The starting design was an 87-residue minibinder that laid the face of a β-sheet across its target, a DUF5615 domain-containing protein, covering several strands and both ends of the target chain. All structures and binding outcomes described here were computed, and none was tested by experiment.

Target sequence: MRCETVRTIAFSDLGEDIRTSLQGHRWLVIKGSELPQATAALAFSELEDVLVVVDHRGIDVEEGLWMRAVHLLLVWDVDEAIALQETSGITKVMATDQPVELLLW

Starting binder sequence: MKIVEEMKGKEVKAEVEDYMYDENGKLFKVALKVEVDGVKYNFYGLPINKNYVNVMVFQGRKLVEDFIITKKELEEMVDKIEELASQ

Predicted complex (target, then binder):
């Protein structure tokens, strides 16, 4: 039996009412290239009932205050994940080659 | 799997919220709501590649445990949790 519920929403798909857009979702996904826009638009500490995911694959990770607000960071390389996990303060850094749609729902 | 091992002898309630099987019929995605002596956890099994699942265990928004297991071990974990919840 396959579950058909999708509980992932992309930052680019948020409407003007952020709280309404987030209702019913488990994961908010932000691309690394979107971090400046997301940091400006979102008060991460005020996001309720979602876990914040940053997909930083293909872009060099720059340290910043956003790291303390992110629950899951996606990177390509295991060695990068280990190093960032130890130094960044991010809740979880995960090395994976899976597309977000397959990894999260 | 510290939290799963600590379930022994405690009151356990569990609900499989979401699940998905791969093309070979193996469980590779799961979301569980688990309560152990009144403490609420969310388990999320995320398929990091074709063979392995990273299980993250949250208490609210706080990650309290994470581990990497095979798809077979994921199914065994869910079965064990459901067994403990049925006692």
């Amino acid at each position: 039996m396959r579950c058909e519920t999708v509980r992932t929403i992309a930052f680019s798909d948020l409407g003007e009412d952020i709280r309404t857009s987030l209702q019913g979702h488990r994961w908010l996904v932000i691309k690394g290239s979107e971090l400046p826009q997301a940091t400006a638009a979102l008060a991460f500490s005020e996001l309720e009932d979602v876990l914040v995911v940053v997909d930083h694959r293909g872009i060099d990770v720059e340290e910043g205050l956003w790291m303390r607000a992110v629950h899951l960071l996606l990177v390509w390389d295991v060695d990068e994940a280990i190093a960032l996990q130890e130094t960044s303060g991010i809740t979880k850094v995960m090395a994976t080659d899976q597309p977000v749609e397959l990894l999260l729902w | 799997m510290k939290i799963v091992e600590e379930m022994k002898g405690k009151e356990v309630k569990a609900e499989v919220e979401d699940y998905m099987y791969d093309e070979n019929g193996k469980l590779f995605k799961v979301a569980l709501k688990v309560e152990v002596d009144g403490v609420k956890y969310n388990f999320y099994g995320l398929p990091i590649n074709k063979n392995y699942v990273n299980v993250m265990v949250f208490q609210g928004r706080k990650l309290v445990e994470d581990f990497i297991i095979t798809k077979k071990e994921l199914e065994e974990m869910v079965d064990k949790i459901e067994e403990l919840a049925s006692q």

In the middle of the interface, binder Y44, L46, M56 and F58 covered a hydrophobic patch formed by target W27, L51, L72, L103 and L104. Binder K29 reached the target's C-terminal backbone and W105, while binder N54 and D66 engaged target K92. At one edge, binder E17 and D18 formed salt bridges with target R7 and R26. Each mutant was made from the best design so far, called the parent, and all mutations were in the binder.

With the starting design as the baseline, K29->L + I48->L + R61->W sharply lowered predicted affinity. K29 had hydrogen-bonded to the backbone of target E101 and L102, R61 had done the same with target L47 and V50, and I48 had rested on target M94. The mutant could not be placed reliably. Leucine and tryptophan may have been poor substitutes for the long, flexible donors, but no single mutation could be blamed.

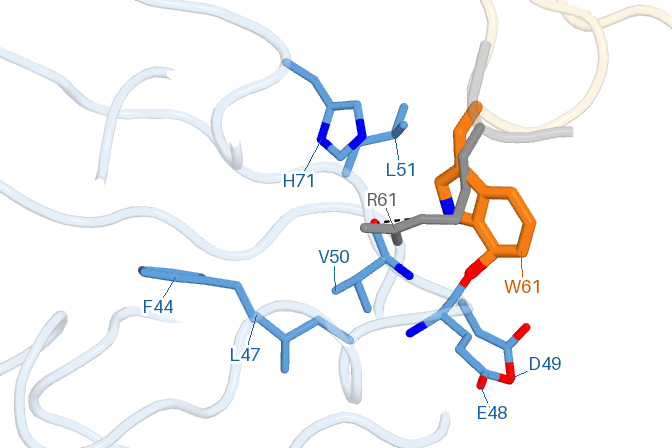
R61->W near target L47, V50, L51 and H71, with the old side chain in gray, the new one in orange and target residues in blue. Here and below, any dashes link polar atoms that lie close in one sampled model; a bond that most other predictions lack is treated as absent in the text.

Given Y19->V + L63->H, binding was expected to be greatly diminished. In the parent, Y19 paired backbone to backbone with target C3, and L63 lay against target T91. No dependable arrangement emerged for the mutant. Valine can make the same backbone bond as tyrosine, so the old contacts did not readily explain a loss this large.

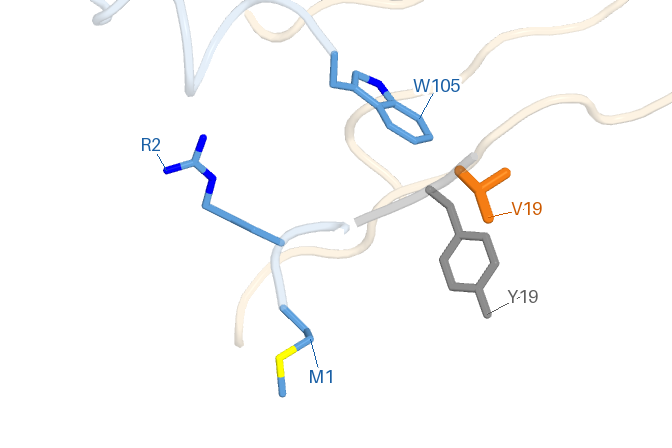
Y19->V beside target M1, R2 and W105.

Swapped into the parent, I48->M + R61->T boosted predicted binding. M48 kept the contacts with target M94 and T96 and added a main-chain hydrogen bond to target D97. T61 gave up arginine's hydrogen bonds and settled against target D49, L51 and H71. Binder K29 gained a bond to the backbone of target L104, although D18 lost its salt bridges and E17 parted from target R7. Better backbone bonding and packing plausibly outweighed those losses, and this mutant became the parent.

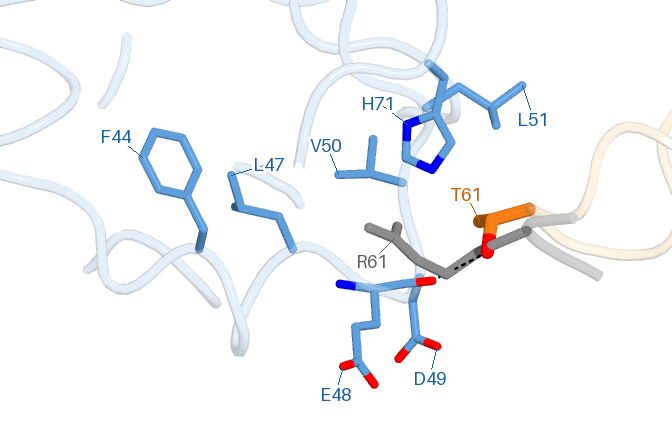
R61->T among target D49, V50, L51 and H71.

Relative to that parent, V16->I + D18->N + I68->V raised predicted affinity. I16 just reached target M1, N18 lay on target W105 as the aspartate had, and position 68 stayed out of contact. With the salt bridges of D18 already gone, a neutral amide may have been easier to bury beside the tryptophan, though the contacts changed too little to establish this. All three mutations were carried forward.

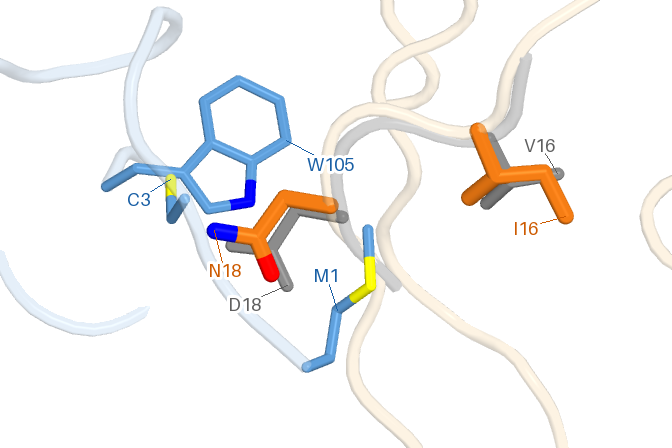
D18->N and V16->I with target M1, C3 and W105.

With N18->F + Y19->F, weaker binding was expected. F18 still met target W105, but F19 lost the tyrosine's contact with target M1. The ring at position 18 found no new partner, and a restored contact between binder F28 and target L102 apparently did not compensate.

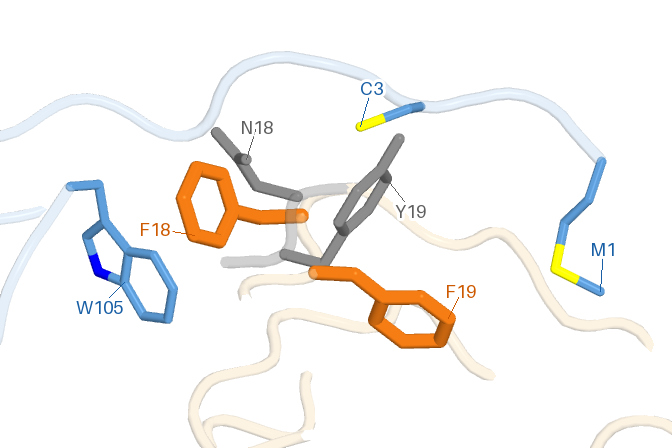
N18->F and Y19->F with target M1, C3 and W105.

Introduced into the parent, V30->K + M48->N + F58->N severely impaired modelled binding. V30 had grazed target W105, while M48 and F58 had covered target M94 and L51, respectively. The mutant had no trustworthy placement. Putting charged or polar groups against these hydrophobic residues was a likely cause.

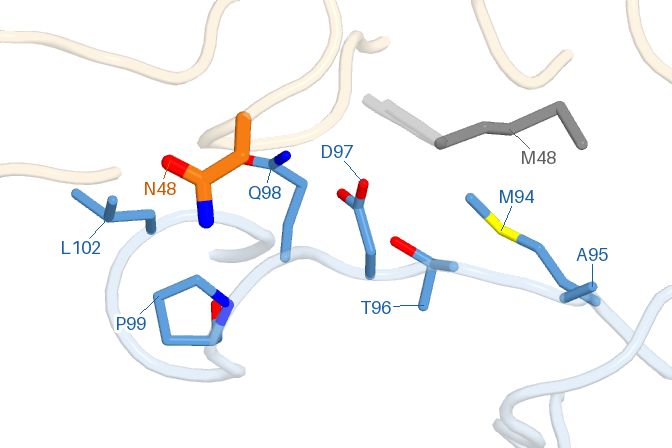
M48->N, overlaid on the parent's pose, near target M94, T96 and D97.

Against the same baseline, L46->V + N49->S lowered predicted affinity. L46 had nestled among target M94, L103, L104 and W105, whereas valine reached only L103. S49 lost the asparagine's faint contacts with target D97 and Q98, and the backbone bonds from binder P47 and M48 to target T96 and D97 disappeared. Valine seemed too short to fill the site and keep the strand seated.

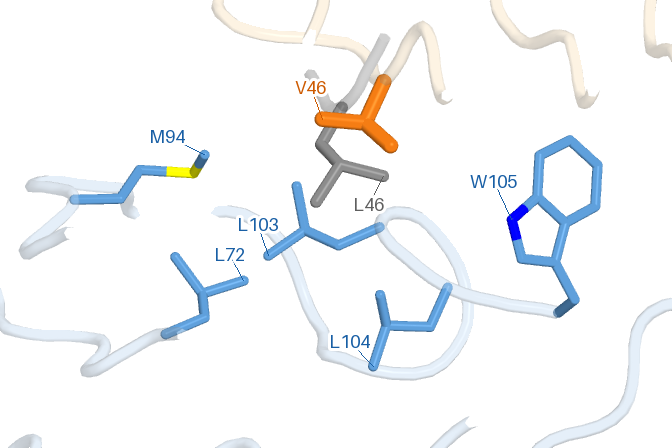
L46->V among target M94, L103, L104 and W105.

For Y19->L + K29->I + M48->S, the prediction was much weaker binding. I29 still touched target L102 and L103 but had no amine to bond with the target backbone. S48 only skimmed target M94 to T96 and lost the main-chain bonds, while L19 left target M1 and hardly reached R2. Binder A31 and Y44 also came off target W105, suggesting that several anchors had loosened together.

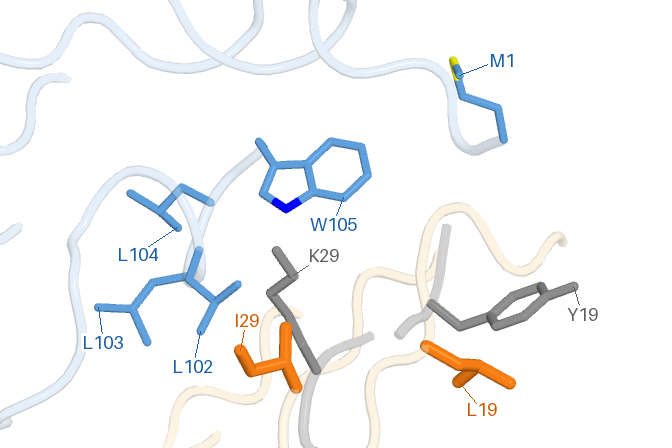
K29->I and Y19->L with target M1 and L102 through W105.

Placed in the parent, Y44->W + F58->V impaired predicted binding. W44 retained target W27, L51 and W105 and spread onto V6 and R26, but lacked the tyrosine's hydrogen bond to target R26. V58 fell short of target L51, which phenylalanine had covered. The broader ring at position 44 apparently could not offset these losses.

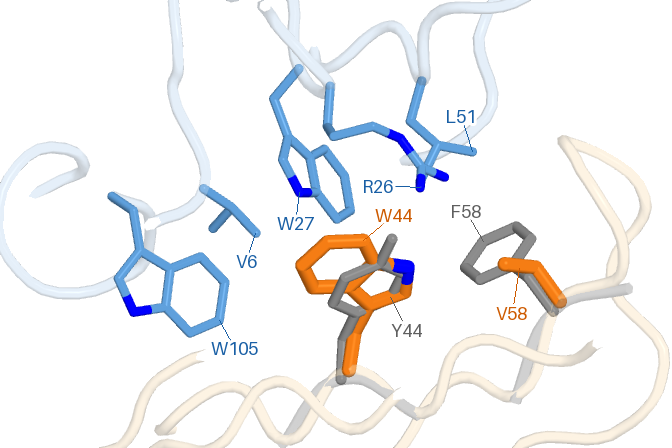
Y44->W and F58->V with target V6, R26, W27, L51 and W105.

Compared with the parent, K29->N + M56->E greatly lowered computed affinity. N29 still hydrogen-bonded to the target's tail, now through L102, L103 and W105, but no longer lay against its leucines. M56 had rested on target L72 and K92, which glutamate merely brushed. The loss of lysine's long aliphatic stem and the arrival of a charge beside target L72 could each have contributed.

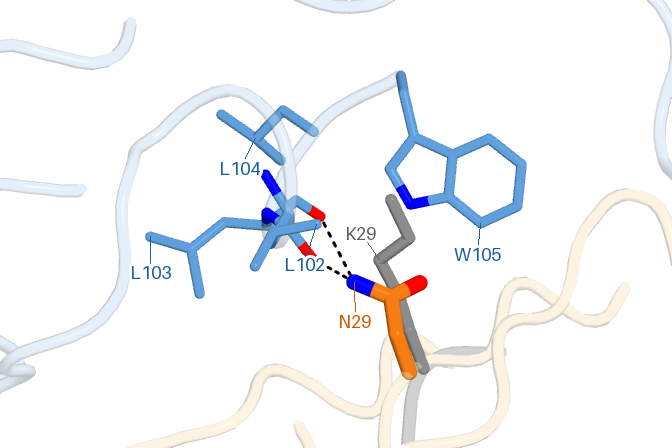
K29->N beside target L102, L103, L104 and W105.

Given K29->M + Y44->M, far poorer binding was expected. The binder shifted on the target, and M29 made no lasting contact where lysine had held the target's tail. M44 kept only target W27, losing L51, W105 and the hydrogen bond to R26. Methionine offers neither an amine nor a flat, hydroxyl-bearing ring, and these groups may have helped fix the binder's orientation.

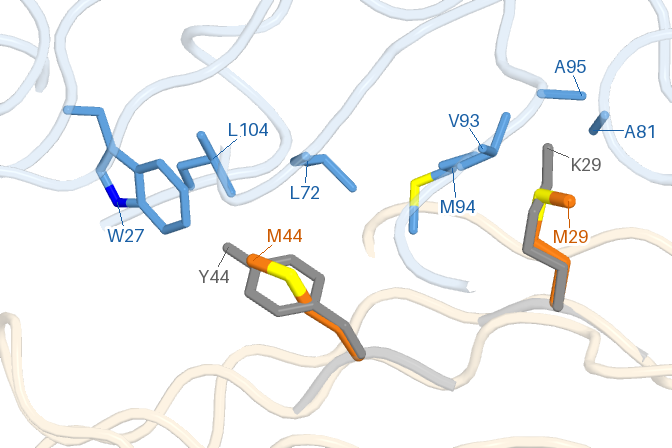
K29->M and Y44->M, with the parent overlaid on the mutant's pose, near target W27, L72, M94 and L104.

Swapped into the parent, M20->R + F58->W strengthened predicted binding. Phenylalanine had touched only target L51, whereas the larger indole also extended over target H71 and T91. R20 made glancing contact with target L102, where methionine had made none. The wider coverage by W58 was the likelier explanation, although it was not tested alone. This mutant became the parent.

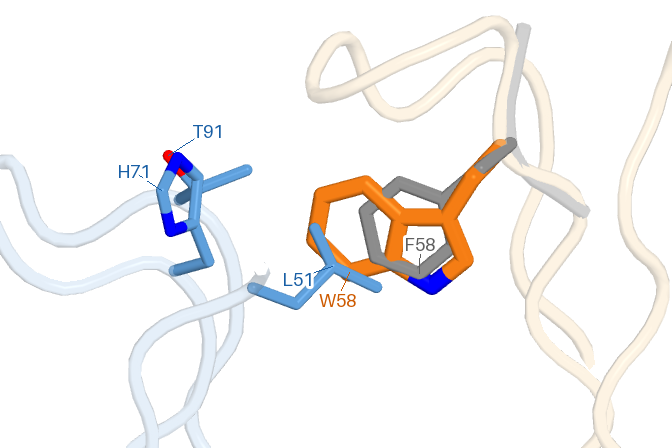
F58->W against target L51, H71 and T91.

From this new baseline, A31->L + K33->I + Y44->F steeply lowered predicted affinity. L31 touched target W105 as alanine had, and I33 removed a positive charge from beside target R26. F44 stayed on target W27 and L51 but lost W105 and the hydrogen bond to R26. The missing hydroxyl, perhaps together with crowding at position 31, seemed to outweigh any relief of repulsion.

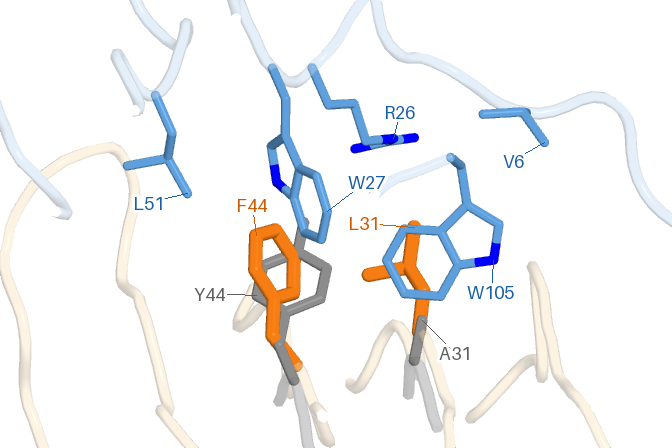
Y44->F and A31->L with target R26, W27, L51 and W105.

With I16->W + L46->F, binding was expected to diminish. W16 reached target R2, whereas isoleucine had no steady partner in this parent. F46 kept target M94 and L103 but exchanged L104 and W105 for W27 and L72. Binder K29 also lost its bond to target L104, so the ring may have disturbed the fit around the target's tail.

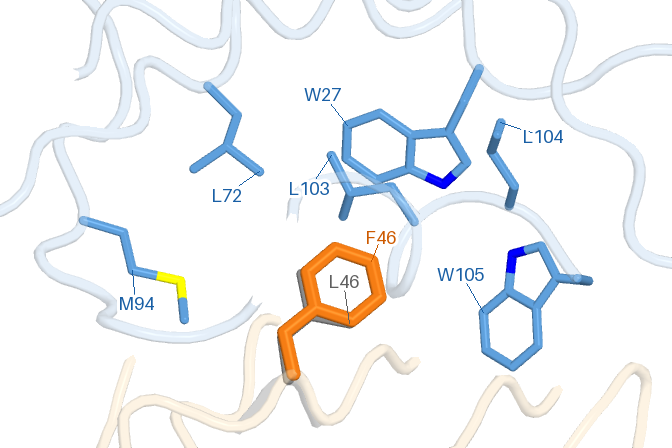
L46->F among target W27, L72, M94 and L103 through W105.

Built into the parent, V30->I + L46->D + N49->I badly impaired modelled binding. The binder adopted a different pose, in which D46 had none of leucine's contacts, I49 no longer approached target D97, and I30 grazed target Q98 instead of W105. A carboxylate is costly to bury among hydrophobic side chains, which made D46 the leading suspect.

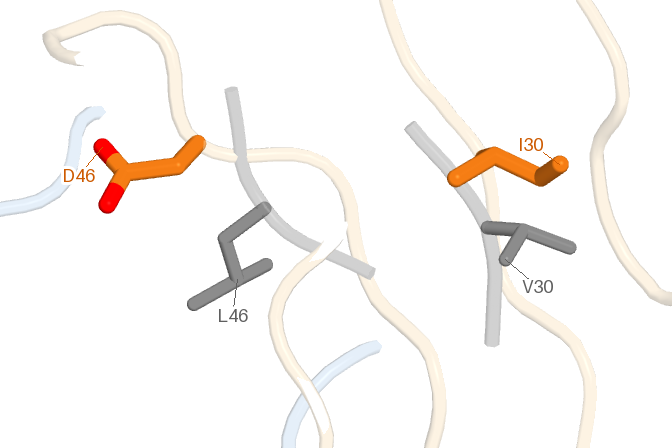
L46->D and V30->I, with the parent overlaid on the mutant's pose and no target residue near enough to draw.

Relative to the parent, A31->M + K33->E reduced predicted affinity. E33 replaced the like-charge pairing with target R26 by a salt bridge, which would ordinarily be favorable. M31, however, met target W27 instead of W105. As with leucine earlier, a larger side chain at position 31 may have fitted poorly, though both mutants also changed position 33.

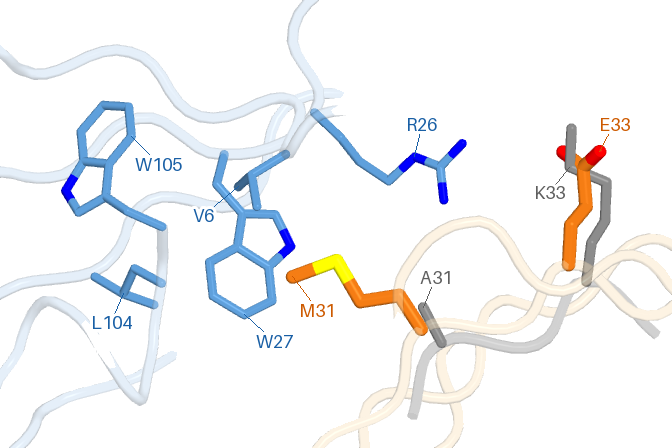
A31->M and K33->E with target R26, W27 and W105.

For E17->D + M48->R + N54->E, the expectation was weaker binding. E17 had hydrogen-bonded to target T5, leaned on V6 and formed a salt bridge with R26, while the shorter aspartate only skirted target C3 and T5. R48 kept the backbone bond to target D97 and engaged M94 and T96, and E54 turned a hydrogen bond with target K92 into a salt bridge. Lost reach at position 17 was thus the most visible candidate for the decline.

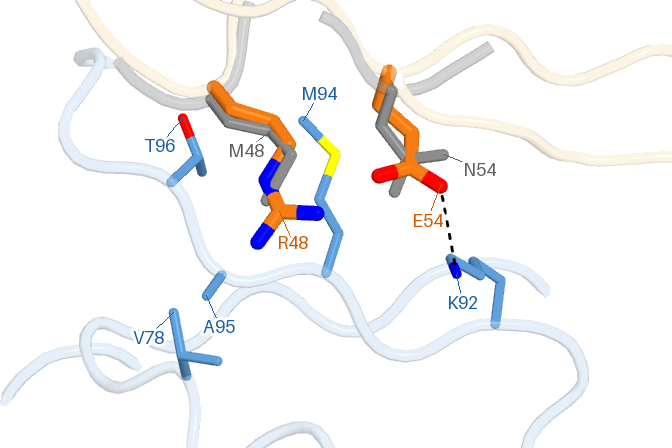
M48->R and N54->E with target K92, M94 and T96.

Introduced into the parent, I16->W + L46->V impaired predicted binding. W16 gained only a light touch on target C3. V46 held target M94, L103 and W105 but lost L104, and the backbone bonds from binder P47 and M48 to target T96 and D97 broke again. Their loss in both valine mutants suggested that leucine helped seat this strand.

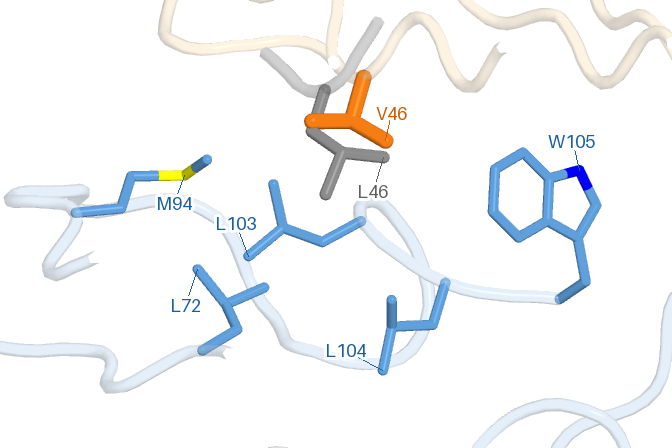
L46->V with target L72, M94 and L103 through W105.

With the parent as the baseline, N18->A + N49->G lowered predicted affinity. A18 retained target W105 and added T5, while G49 lost a slight contact with target D97. Elsewhere, binder K29 and P47 lost their hydrogen bonds to target L104 and T96, respectively. Glycine's flexibility might have loosened the strand, but the local contacts did not settle the cause.

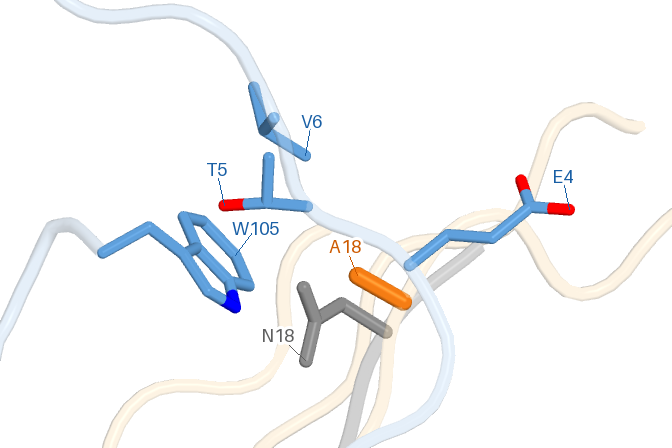
N18->A beside target E4, T5, V6 and W105.

The best design overall was the parent established by M20->R + F58->W. It carried V16->I + D18->N + M20->R + I48->M + F58->W + R61->T + I68->V, had a confidently modelled interface, and was predicted to bind far better than the starting design.

Final binder sequence: MKIVEEMKGKEVKAEIENYRYDENGKLFKVALKVEVDGVKYNFYGLPMNKNYVNVMVWQGTKLVEDFVITKKELEEMVDKIEELASQ

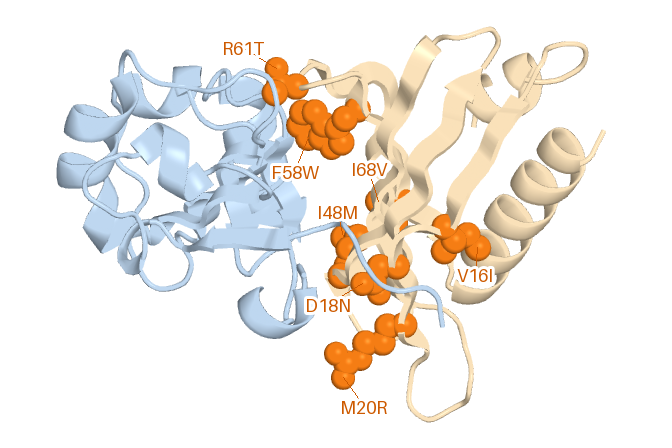
The final complex, with the target in pale blue, the binder in pale orange and the side chains that differ from the start as orange spheres.

Taken together, the predictions favored a closely fitted hydrophobic center surrounded by hydrogen bonds, although mutations always came in groups and each preference was therefore an inference. Binder position 46 was best served by leucine, among target M94 and L103 through W105. Position 44 favored tyrosine, whose ring covered target W27, L51 and W105 while it bonded to R26. Position 29 favored lysine, which could both lie along the target's tail and bond to its backbone. Binder M56 covered target L72, W58 and T61 shared target L51 and H71, and the backbone of binder P47 and M48 bonded to target T96 and D97.

At the rim, the favored binder had a long acidic side chain, E17, reaching target R26, a neutral N18 and a small A31 beside target W105, and polar N54 and D66 at target K92. The predictions disfavored mutants that put charged or small polar residues at binder positions 46, 56 or 58, resized L46, enlarged A31, shrank the ring at 58, or replaced K29 or Y44. A new salt bridge did not rescue mutants that also gave up established contacts.